# Editing an antibody against a heavy-metal-associated domain

The target is a heavy-metal-associated domain-containing protein from an Ignavibacteria bacterium.

Target sequence: MTNKYKVTGMTCSHCVAMVQKTLSGIEGLESVIVTLDPPEAEIKMNHHIEISILNSILEKAGNYKLEESENSNSKECAD

Starting antibody Fv, numbered sequentially along each chain: VH: QVQLVESGGGLVKPGGSLRLSCAASGFTFSEYRMTWIRQAPGQGLEWVSYISQRGRNTYYADSVKGRFTISRDNAKNSLFLQMNSLRVEDTAVYYCARDDIVPGMDVWGQGTTVTVSS VL: DIQMTQSPSSLSASVGDRVTITCRASQSIEFFLNWYQQKPGKAPKLLIYAADKLESGVPSRFSGSGSGTDFTLTISSLQPEDFATYYCQQDTLGGIYTFGQGTRLEIK

The predicted pose of the binder on its target:
């Protein structure tokens, strides 16, 4: 199951590396791809993990936050 | 109030076995990765082993691979290190540490001493 | 394997001095470097993570800097309680860690 999230608070490649490391350290996330432009995280999960849990871990890394994206899952990519 | 307490150290002859325990309290144990670090007398810190939050991933230093086994029981808030085929060079203070992904090893126990001597 | 080399191995300094300890990685670790303080007979204590971020409750006289292979821990005004051994540690490999050999700081 792959979800795409908007990421707030990233301003440079240092921020991308921090968010990438933090999310990749969570057991159950098979892959994590973080980009700065657009500021997003694409996450493949073995089982669903609530965004609030992801954010509680991410806030330890800095002033970063995931938000639900209207383009999550491939259904919305047909535009 | 966050606390880790090691136990199970002692004196053992080469070739013997010991099982170390680490009791966790004051935090949600299953949310944290766990690590064993050792320190031989008068020496620096040496990473020994790691276990992921649910125990699916384990890693070992080459010096202990095949002899030591890390495990956890999340229902009992406990971390373990089974040490087999012990050698004199395994003599050390053994620390358990909680491994918070970003801050690293932010909470450590006070250590338990293992002495391997004939 | 990523080797971590600290310099100096030991030093003596006076209360109020500015102290600098360096750490070099054998290959780039970006900024994923932690610093620990260990007092005699005690467990290590995390001071700095991600090269320059101060752990909660650590005095502001401690600071870290660097990226890539070269890192520095600085104590801006040395206090008597700062007598300890300091270790750097790479945190790049997600559960496989390497420590520097330590720097022993003695207060004159």
């Amino acid at each position: 199951m792959t979800n795409k999230y908007k990421v707030t608070g990233m301003t440079c490649s240092h921020c991308v590396a921090m968010v990438q490391k933090t999310l990749s350290g969570i057991e159950g996330l098979e892959s994590v791809i973080v980009t700065l432009d657009p500021p997003e995280a694409e996450i493949k999960m073995n089982h669903h993990i609530e965004i609030s849990i992801l954010n509680s871990i991410l806030e330890k890394a800095g002033n970063y936050k995931l938000e639900e994206s209207e383009n999550s899952n491939s259904k919305e990519c047909a535009d | 109030q966050v606390q880790l307490v090691e136990s199970g150290g002692g004196l053992v002859k080469p070739g013997g076995s010991l099982r170390l325990s680490c009791a966790a309290s004051g935090f949600t144990f299953s949310e944290y990765r766990m690590t064993w670090i050792r320190q031989a007398p008068g020496q620096g810190l040496e990473w020994v082993s790691y276990i992921s939050q649910r125990g699916r991933n384990t890693y070992y230093a080459d010096s202990v691979k095949g002899r030591f086994t890390i495990s956890r029981d999340n229902a009992k808030n406990s971390l373990f290190l089974q040490m087999n085929s012990l050698r004199v060079e395994d003599t050390a203070v053994y620390y358990c540490a909680r491994d918070d992904i970003v801050p690293g090893m932010d909470v450590w126990g006070q250590g338990t001493t293992v002495t391997v001597s004939s | 394997d990523i080797q971590m080399t600290q310099s100096p191995s030991s030093l003596s300094a006076s209360v109020g001095d500015r102290v600098t300890i360096t750490c070099r990685a054998s290959q780039s670790i970006e900024f994923f470097l932690n610093w620990y303080q260990q007092k005699p007979g005690k467990a290590p204590k995390l001071l700095i993570y991600a090269a320059d971020k101060l752990e909660s409750g650590v005095p502001s006289r401690f600071s870290g800097s660097g990226s890539g292979t070269d890192f520095t821990l600085t104590i801006s005004s040395l206090q008597p309680e700062d007598f300890a051994t300091y270790y750097c540690q790479q945190d790049t490999l997600g559960g496989i860690y390497t420590f520097g050999q330590g720097t022993r700081l003695e207060i004159k």

All structures and outcomes here are computed predictions, and none comes from an experiment.

## The heavy-chain loops

What does heavy V102Y, in CDR-H3, do to the starting design? Computed binding goes down. The valine rests against target M18, T22 and A61, whereas the tyrosine variant cannot be placed reliably on the target. A large ring may not fit this helical surface. The starting design remains the baseline, the best so far, on which the next round builds.

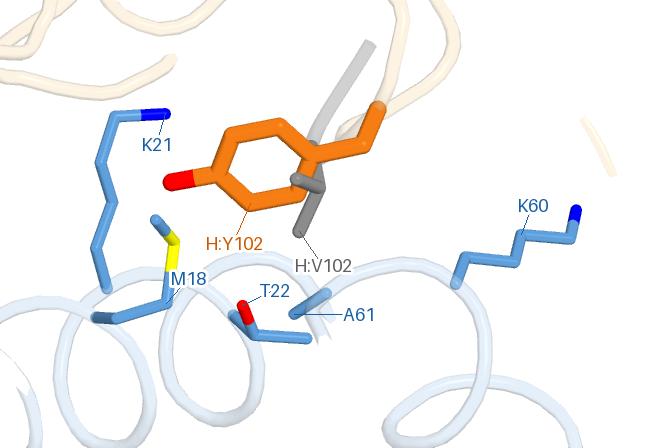
Heavy V102Y is shown with the old side chain in gray, the new one in orange, and target M18, K21, T22, K60 and A61 in blue. Throughout, dashed lines are the polar contacts of just the one model drawn; the text goes by what most predictions agree on, which may be fewer bonds.

How do heavy R33N in CDR-H1 and heavy G55A in CDR-H2 fare together? They are predicted to destabilize the complex severely, and both are dropped. Originally, the arginine only grazes target G25 and the glycine target E27. The variant has no dependable bound model, and such faint contacts neither explain the loss nor show which edit causes it.

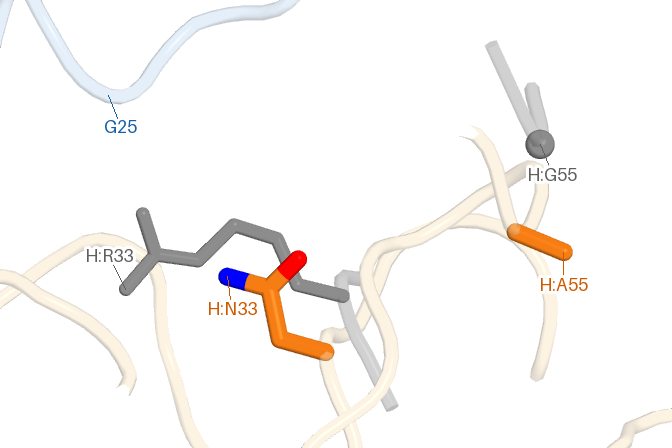
Heavy R33N and G55A are shown with target G25.

## The light chain and the target helix

What follows from light F31M in CDR-L1? The predicted effect is positive. Methionine lies against target H14, A17 and M18, just as phenylalanine does, while heavy D100 loses its packing against target K60. The contacts offer no clear reason for the gain, though a flexible chain may follow the helix better than a rigid ring. Light M31 joins the baseline.

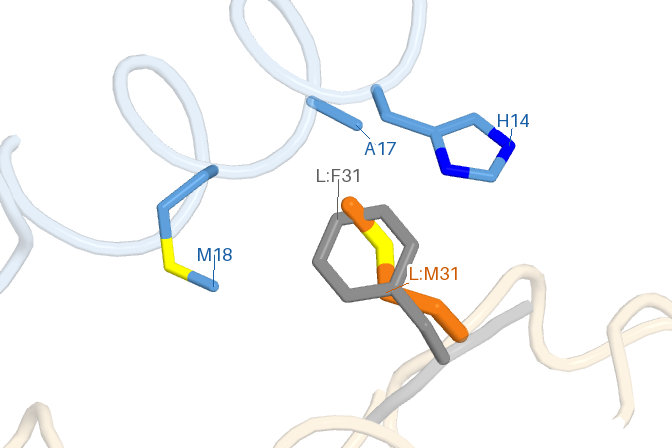
Light F31M is shown with target H14, A17 and M18.

What happens when light G94N adds a side chain to CDR-L3? Computed binding goes up. Glycine has no lasting contact with the target, but asparagine packs against target K21 and hydrogen bonds to its backbone. This new attachment probably outweighs the packing that light D91 loses on the same lysine. The edit is carried forward.

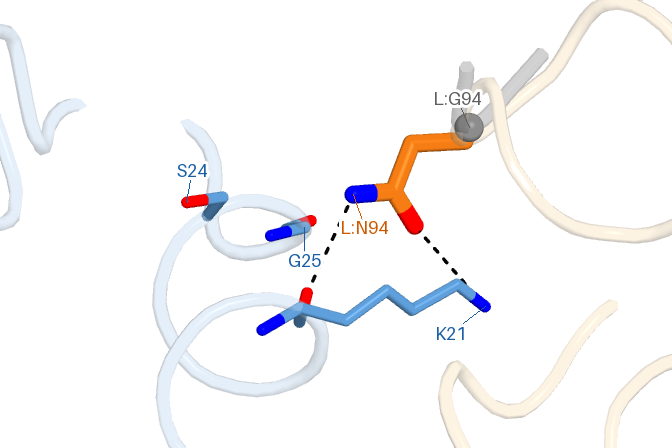
Light G94N is shown with target K21, S24 and G25.

## Heavy CDR-H2 and the target loop

How does the complex respond to heavy S52H in CDR-H2? The edit is predicted to impair binding greatly. Serine both packs against target E27 and hydrogen bonds to it, and histidine keeps only the packing. Heavy N57 gains a backbone hydrogen bond to E27, but heavy Q53 loses its bonds to target G25 and E27, and heavy V102 loses contact with target T22. The ring seems to disturb a polar network that accommodates a small hydroxyl, and the baseline keeps serine.

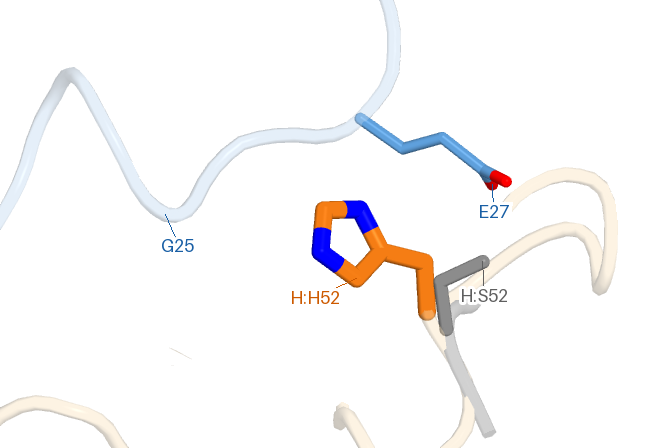
Heavy S52H is shown with target G25 and E27.

What about heavy R56Y, further along that loop? Computed binding is about the same, so the baseline stands. Both residues lean on target E27 and hydrogen bond to it through their own backbone. Neither contact requires a positive charge, which may be why tyrosine can substitute.

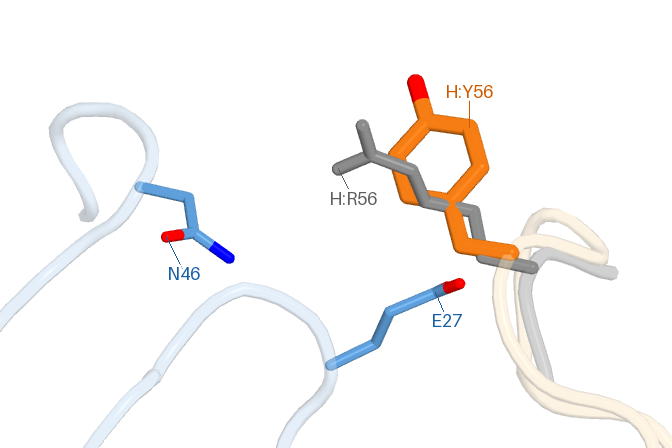
Heavy R56Y is shown with target E27 and N46.

What is the effect of heavy G55N next door? The prediction hardly moves, and the edit is not kept. Asparagine, like glycine, only brushes target E27, so there appears to be room for a side chain here but little for it to do.

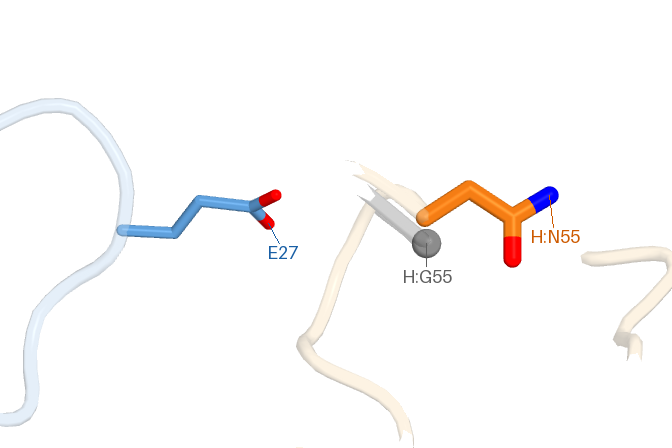
Heavy G55N is shown with target E27.

## Around the target lysines

What does light D91W do in CDR-L3? It is predicted to destabilize the complex. Aspartate forms a salt bridge with target K21. Tryptophan replaces this with packing and retains the backbone hydrogen bond. Light N94 also loses its bond to the K21 backbone, although new hydrogen bonds link light T92 to K21 and heavy R54 to target H47. The charge pair seems to be worth more than these replacements, and aspartate stays.

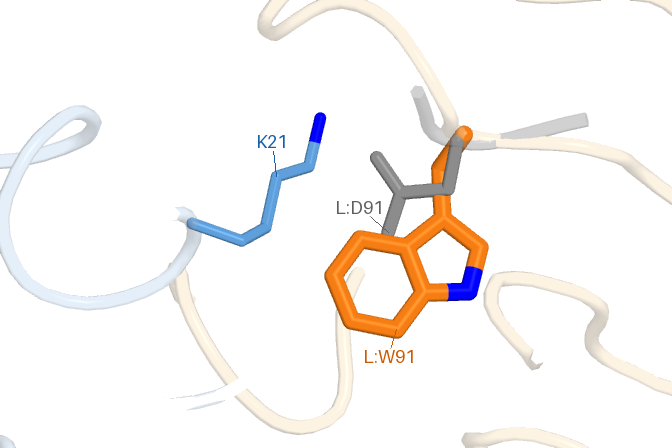
Light D91W is shown with target K21.

And heavy D100S, which removes an acid from CDR-H3? Its predicted effect is roughly neutral, leaving the baseline as it is. Aspartate packs against target K60 and forms a salt bridge with it, while serine makes no persistent contact. Salt bridges vary in value, and this one may barely repay the cost of taking water away from its charges.

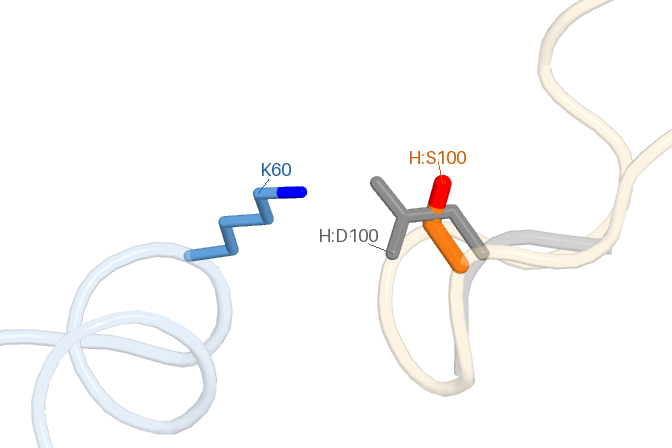
Heavy D100S is shown with target K60.

How does heavy R33I fare in CDR-H1? Computed binding falls, so arginine is retained. In the baseline, this arginine sits near target K21, another positive charge. Isoleucine removes that pairing and just reaches target G25, and heavy R56 gains a salt bridge with target E27. These changes look favorable, so the contacts do not account for the result.

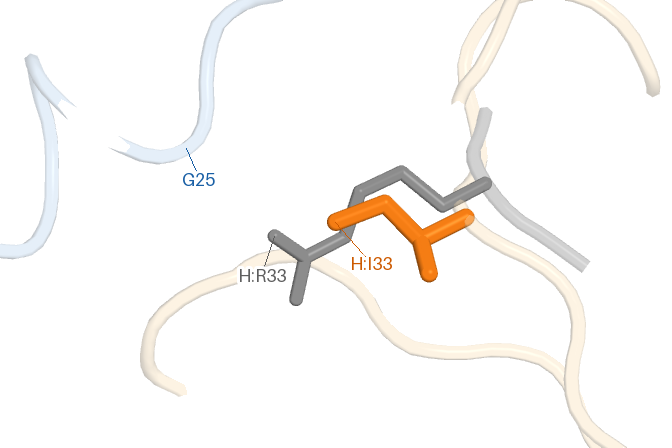
Heavy R33I is shown with target G25.

## Both chains along the helices and loop

What comes of pairing light M31Y in CDR-L1 with light N94Q in CDR-L3? The predicted effect is negative, and neither edit is kept. Tyrosine still packs against target H14 and M18 and adds hydrogen bonds to their backbones, but gives up target A17. Glutamine keeps the bond to the target K21 backbone while its packing moves to target G25, and light D91 packs against K21 again. Added hydrogen bonds do not guarantee a gain, though this round cannot assign the loss to either edit.

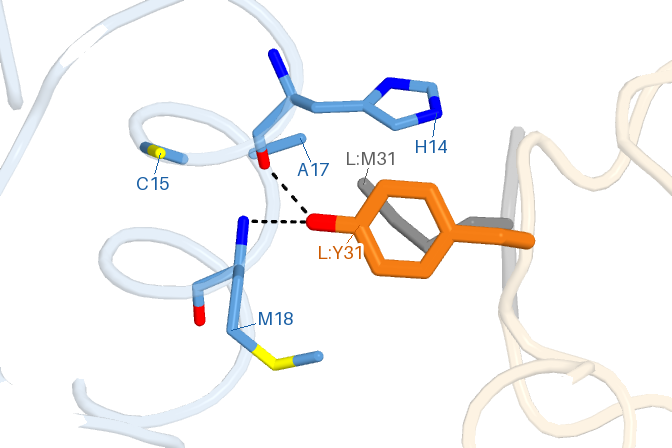
Light M31Y is shown with target H14, C15, A17 and M18.

What if heavy Q53R in CDR-H2 accompanies light Y49Q in the framework? Computed binding drops sharply, and the pair is discarded. Arginine preserves the backbone hydrogen bond to target E27 but lacks the original glutamine's bond to the target G25 backbone. Light position 49 loses a marginal contact with target K60. Packing also disappears between heavy V102 and target T22, and between light M31 and target A17, suggesting a wider shift that either edit could cause.

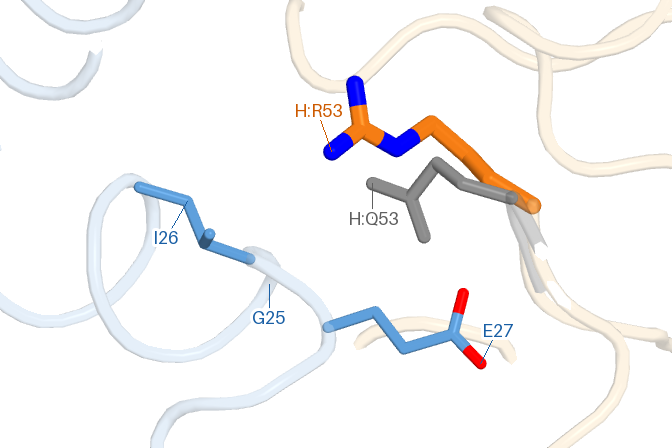
Heavy Q53R is shown with target G25, I26 and E27.

How do light F32I in CDR-L1 and light D91E in CDR-L3 act together? They are predicted to impair binding severely, so the baseline is unchanged. Phenylalanine covers target A17, M18 and K21, and aspartate holds K21 through a salt bridge and a backbone hydrogen bond. After the edits, no trustworthy bound arrangement emerges. Losing the broad ring, lengthening the acid, or both may spoil the fit around the lysine.

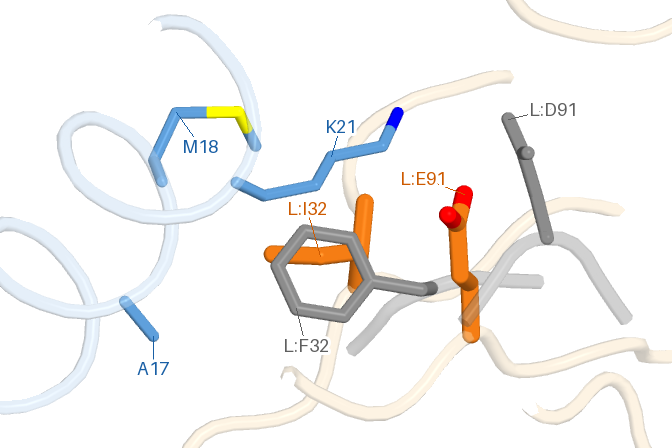
Light F32I and D91E are shown with target A17, M18 and K21.

What does heavy P103E do in CDR-H3? It is predicted to stabilize the complex and enters the baseline. Neither proline nor glutamate touches the target consistently. Elsewhere, light N94 gains packing against target G25 and heavy V102 loses it against target T22. Direct contacts leave the gain unexplained, though a freer loop or longer-range attraction to the target's lysines is possible.

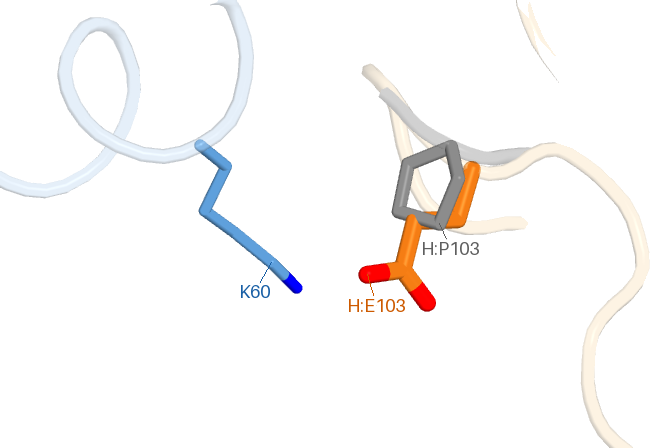
Heavy P103E is shown with target K60.

What happens when heavy G55K puts a positive charge in CDR-H2? Computed binding stays about level, and glycine remains. Lysine, like glycine, merely skims target E27 and forms no salt bridge, while heavy Q53 loses its bond to the target G25 backbone. Opposite charges do not necessarily pair just because they are near each other.

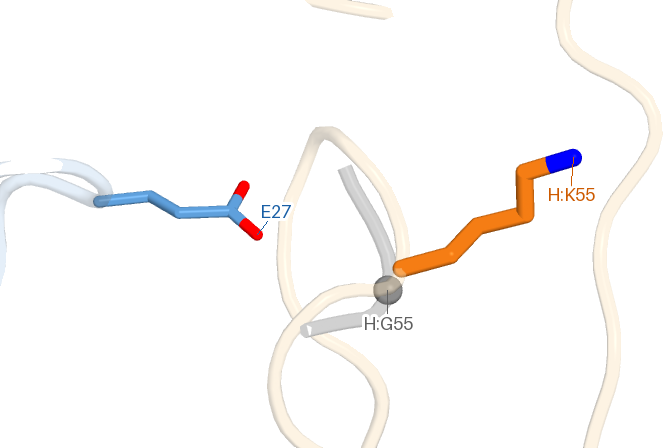
Heavy G55K is shown with target E27.

What results from heavy R54G in CDR-H2 together with light K53R in CDR-L2? The pair is predicted to improve binding, and both are carried forward. Glycine gives up the old arginine's packing against target E27 but keeps the backbone hydrogen bond. On the light chain, arginine bonds to the backbone of target A61, where lysine has no stable contact. Heavy Q53 loses its backbone bond to E27. The new light-chain contact or a more flexible heavy loop could be responsible, but neither edit is tested alone.

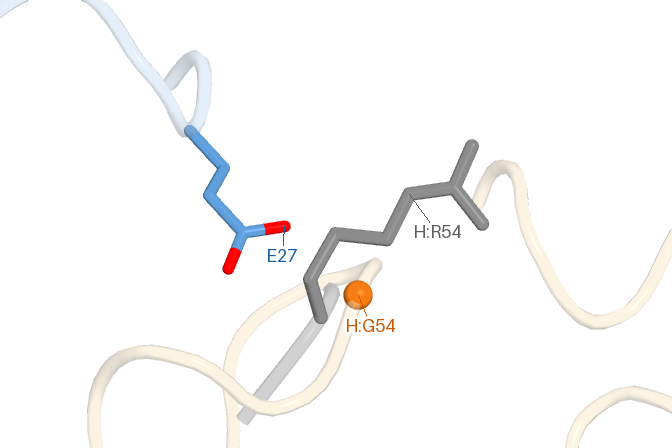
Heavy R54G is shown with target E27.

How do light E30I in CDR-L1 and light T92V in CDR-L3 fare? They make little difference to predicted binding and are not adopted. Glutamate scarcely reaches target A17, whereas isoleucine packs against both it and target H14. Valine, like threonine, only grazes target K21, and heavy Q53 regains its backbone bond to target E27. The extra contacts bring no evident net benefit.

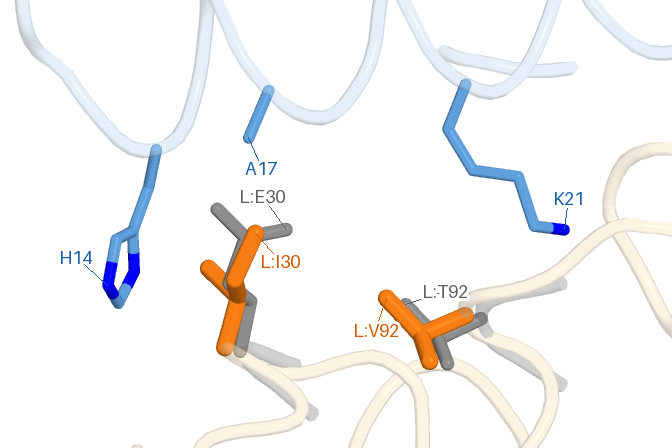
Light E30I and T92V are shown with target H14, A17 and K21.

## The whole interface

The best design combines heavy R54G and P103E with light F31M, K53R and G94N, and its computed binding is far better than that of the start.

Its sequence: VH: QVQLVESGGGLVKPGGSLRLSCAASGFTFSEYRMTWIRQAPGQGLEWVSYISQGGRNTYYADSVKGRFTISRDNAKNSLFLQMNSLRVEDTAVYYCARDDIVEGMDVWGQGTTVTVSS VL: DIQMTQSPSSLSASVGDRVTITCRASQSIEMFLNWYQQKPGKAPKLLIYAADRLESGVPSRFSGSGSGTDFTLTISSLQPEDFATYYCQQDTLNGIYTFGQGTRLEIK

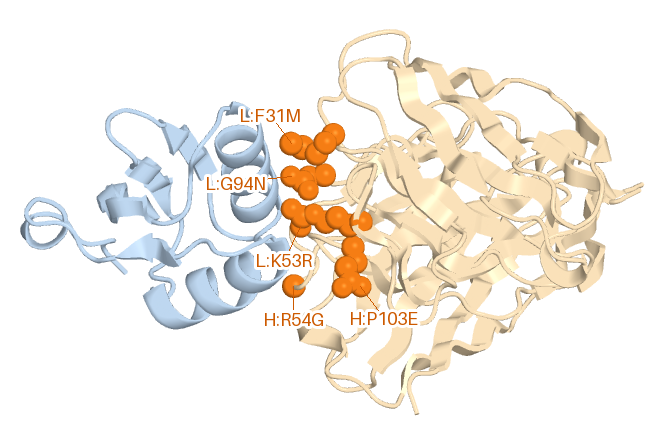
The final complex is shown with the target in pale blue, the binder in pale orange, and side chains that differ from the start as orange spheres.

The predictions favor a binder that surrounds target K21, with an aspartate at light 91 for its charge and an asparagine at light 94 for its backbone. The ring of light F32 completes that site, although its role is not tested alone. Along the same helix, methionine is preferred to phenylalanine at light 31, and the unedited heavy I101 covers target T22, G25 and I26.

At target E27, the models favor a small hydrogen-bonding serine at heavy 52, supported by backbone bonds from heavy 54 and 56, with heavy Q53 bonding to target G25. Heavy 55 and 56 tolerate the single edits tried. Near target K60 and A61, a compact valine suits heavy 102 and light R53 supplies a hydrogen bond, while the heavy D100 salt bridge appears dispensable. Arginine at heavy 33 and glutamate at heavy 103 are favored for reasons the contacts do not reveal.

The predictions argue against bulky rings at heavy 52, heavy 102 and light 91, and against removing heavy R33 merely because it lies near a like charge.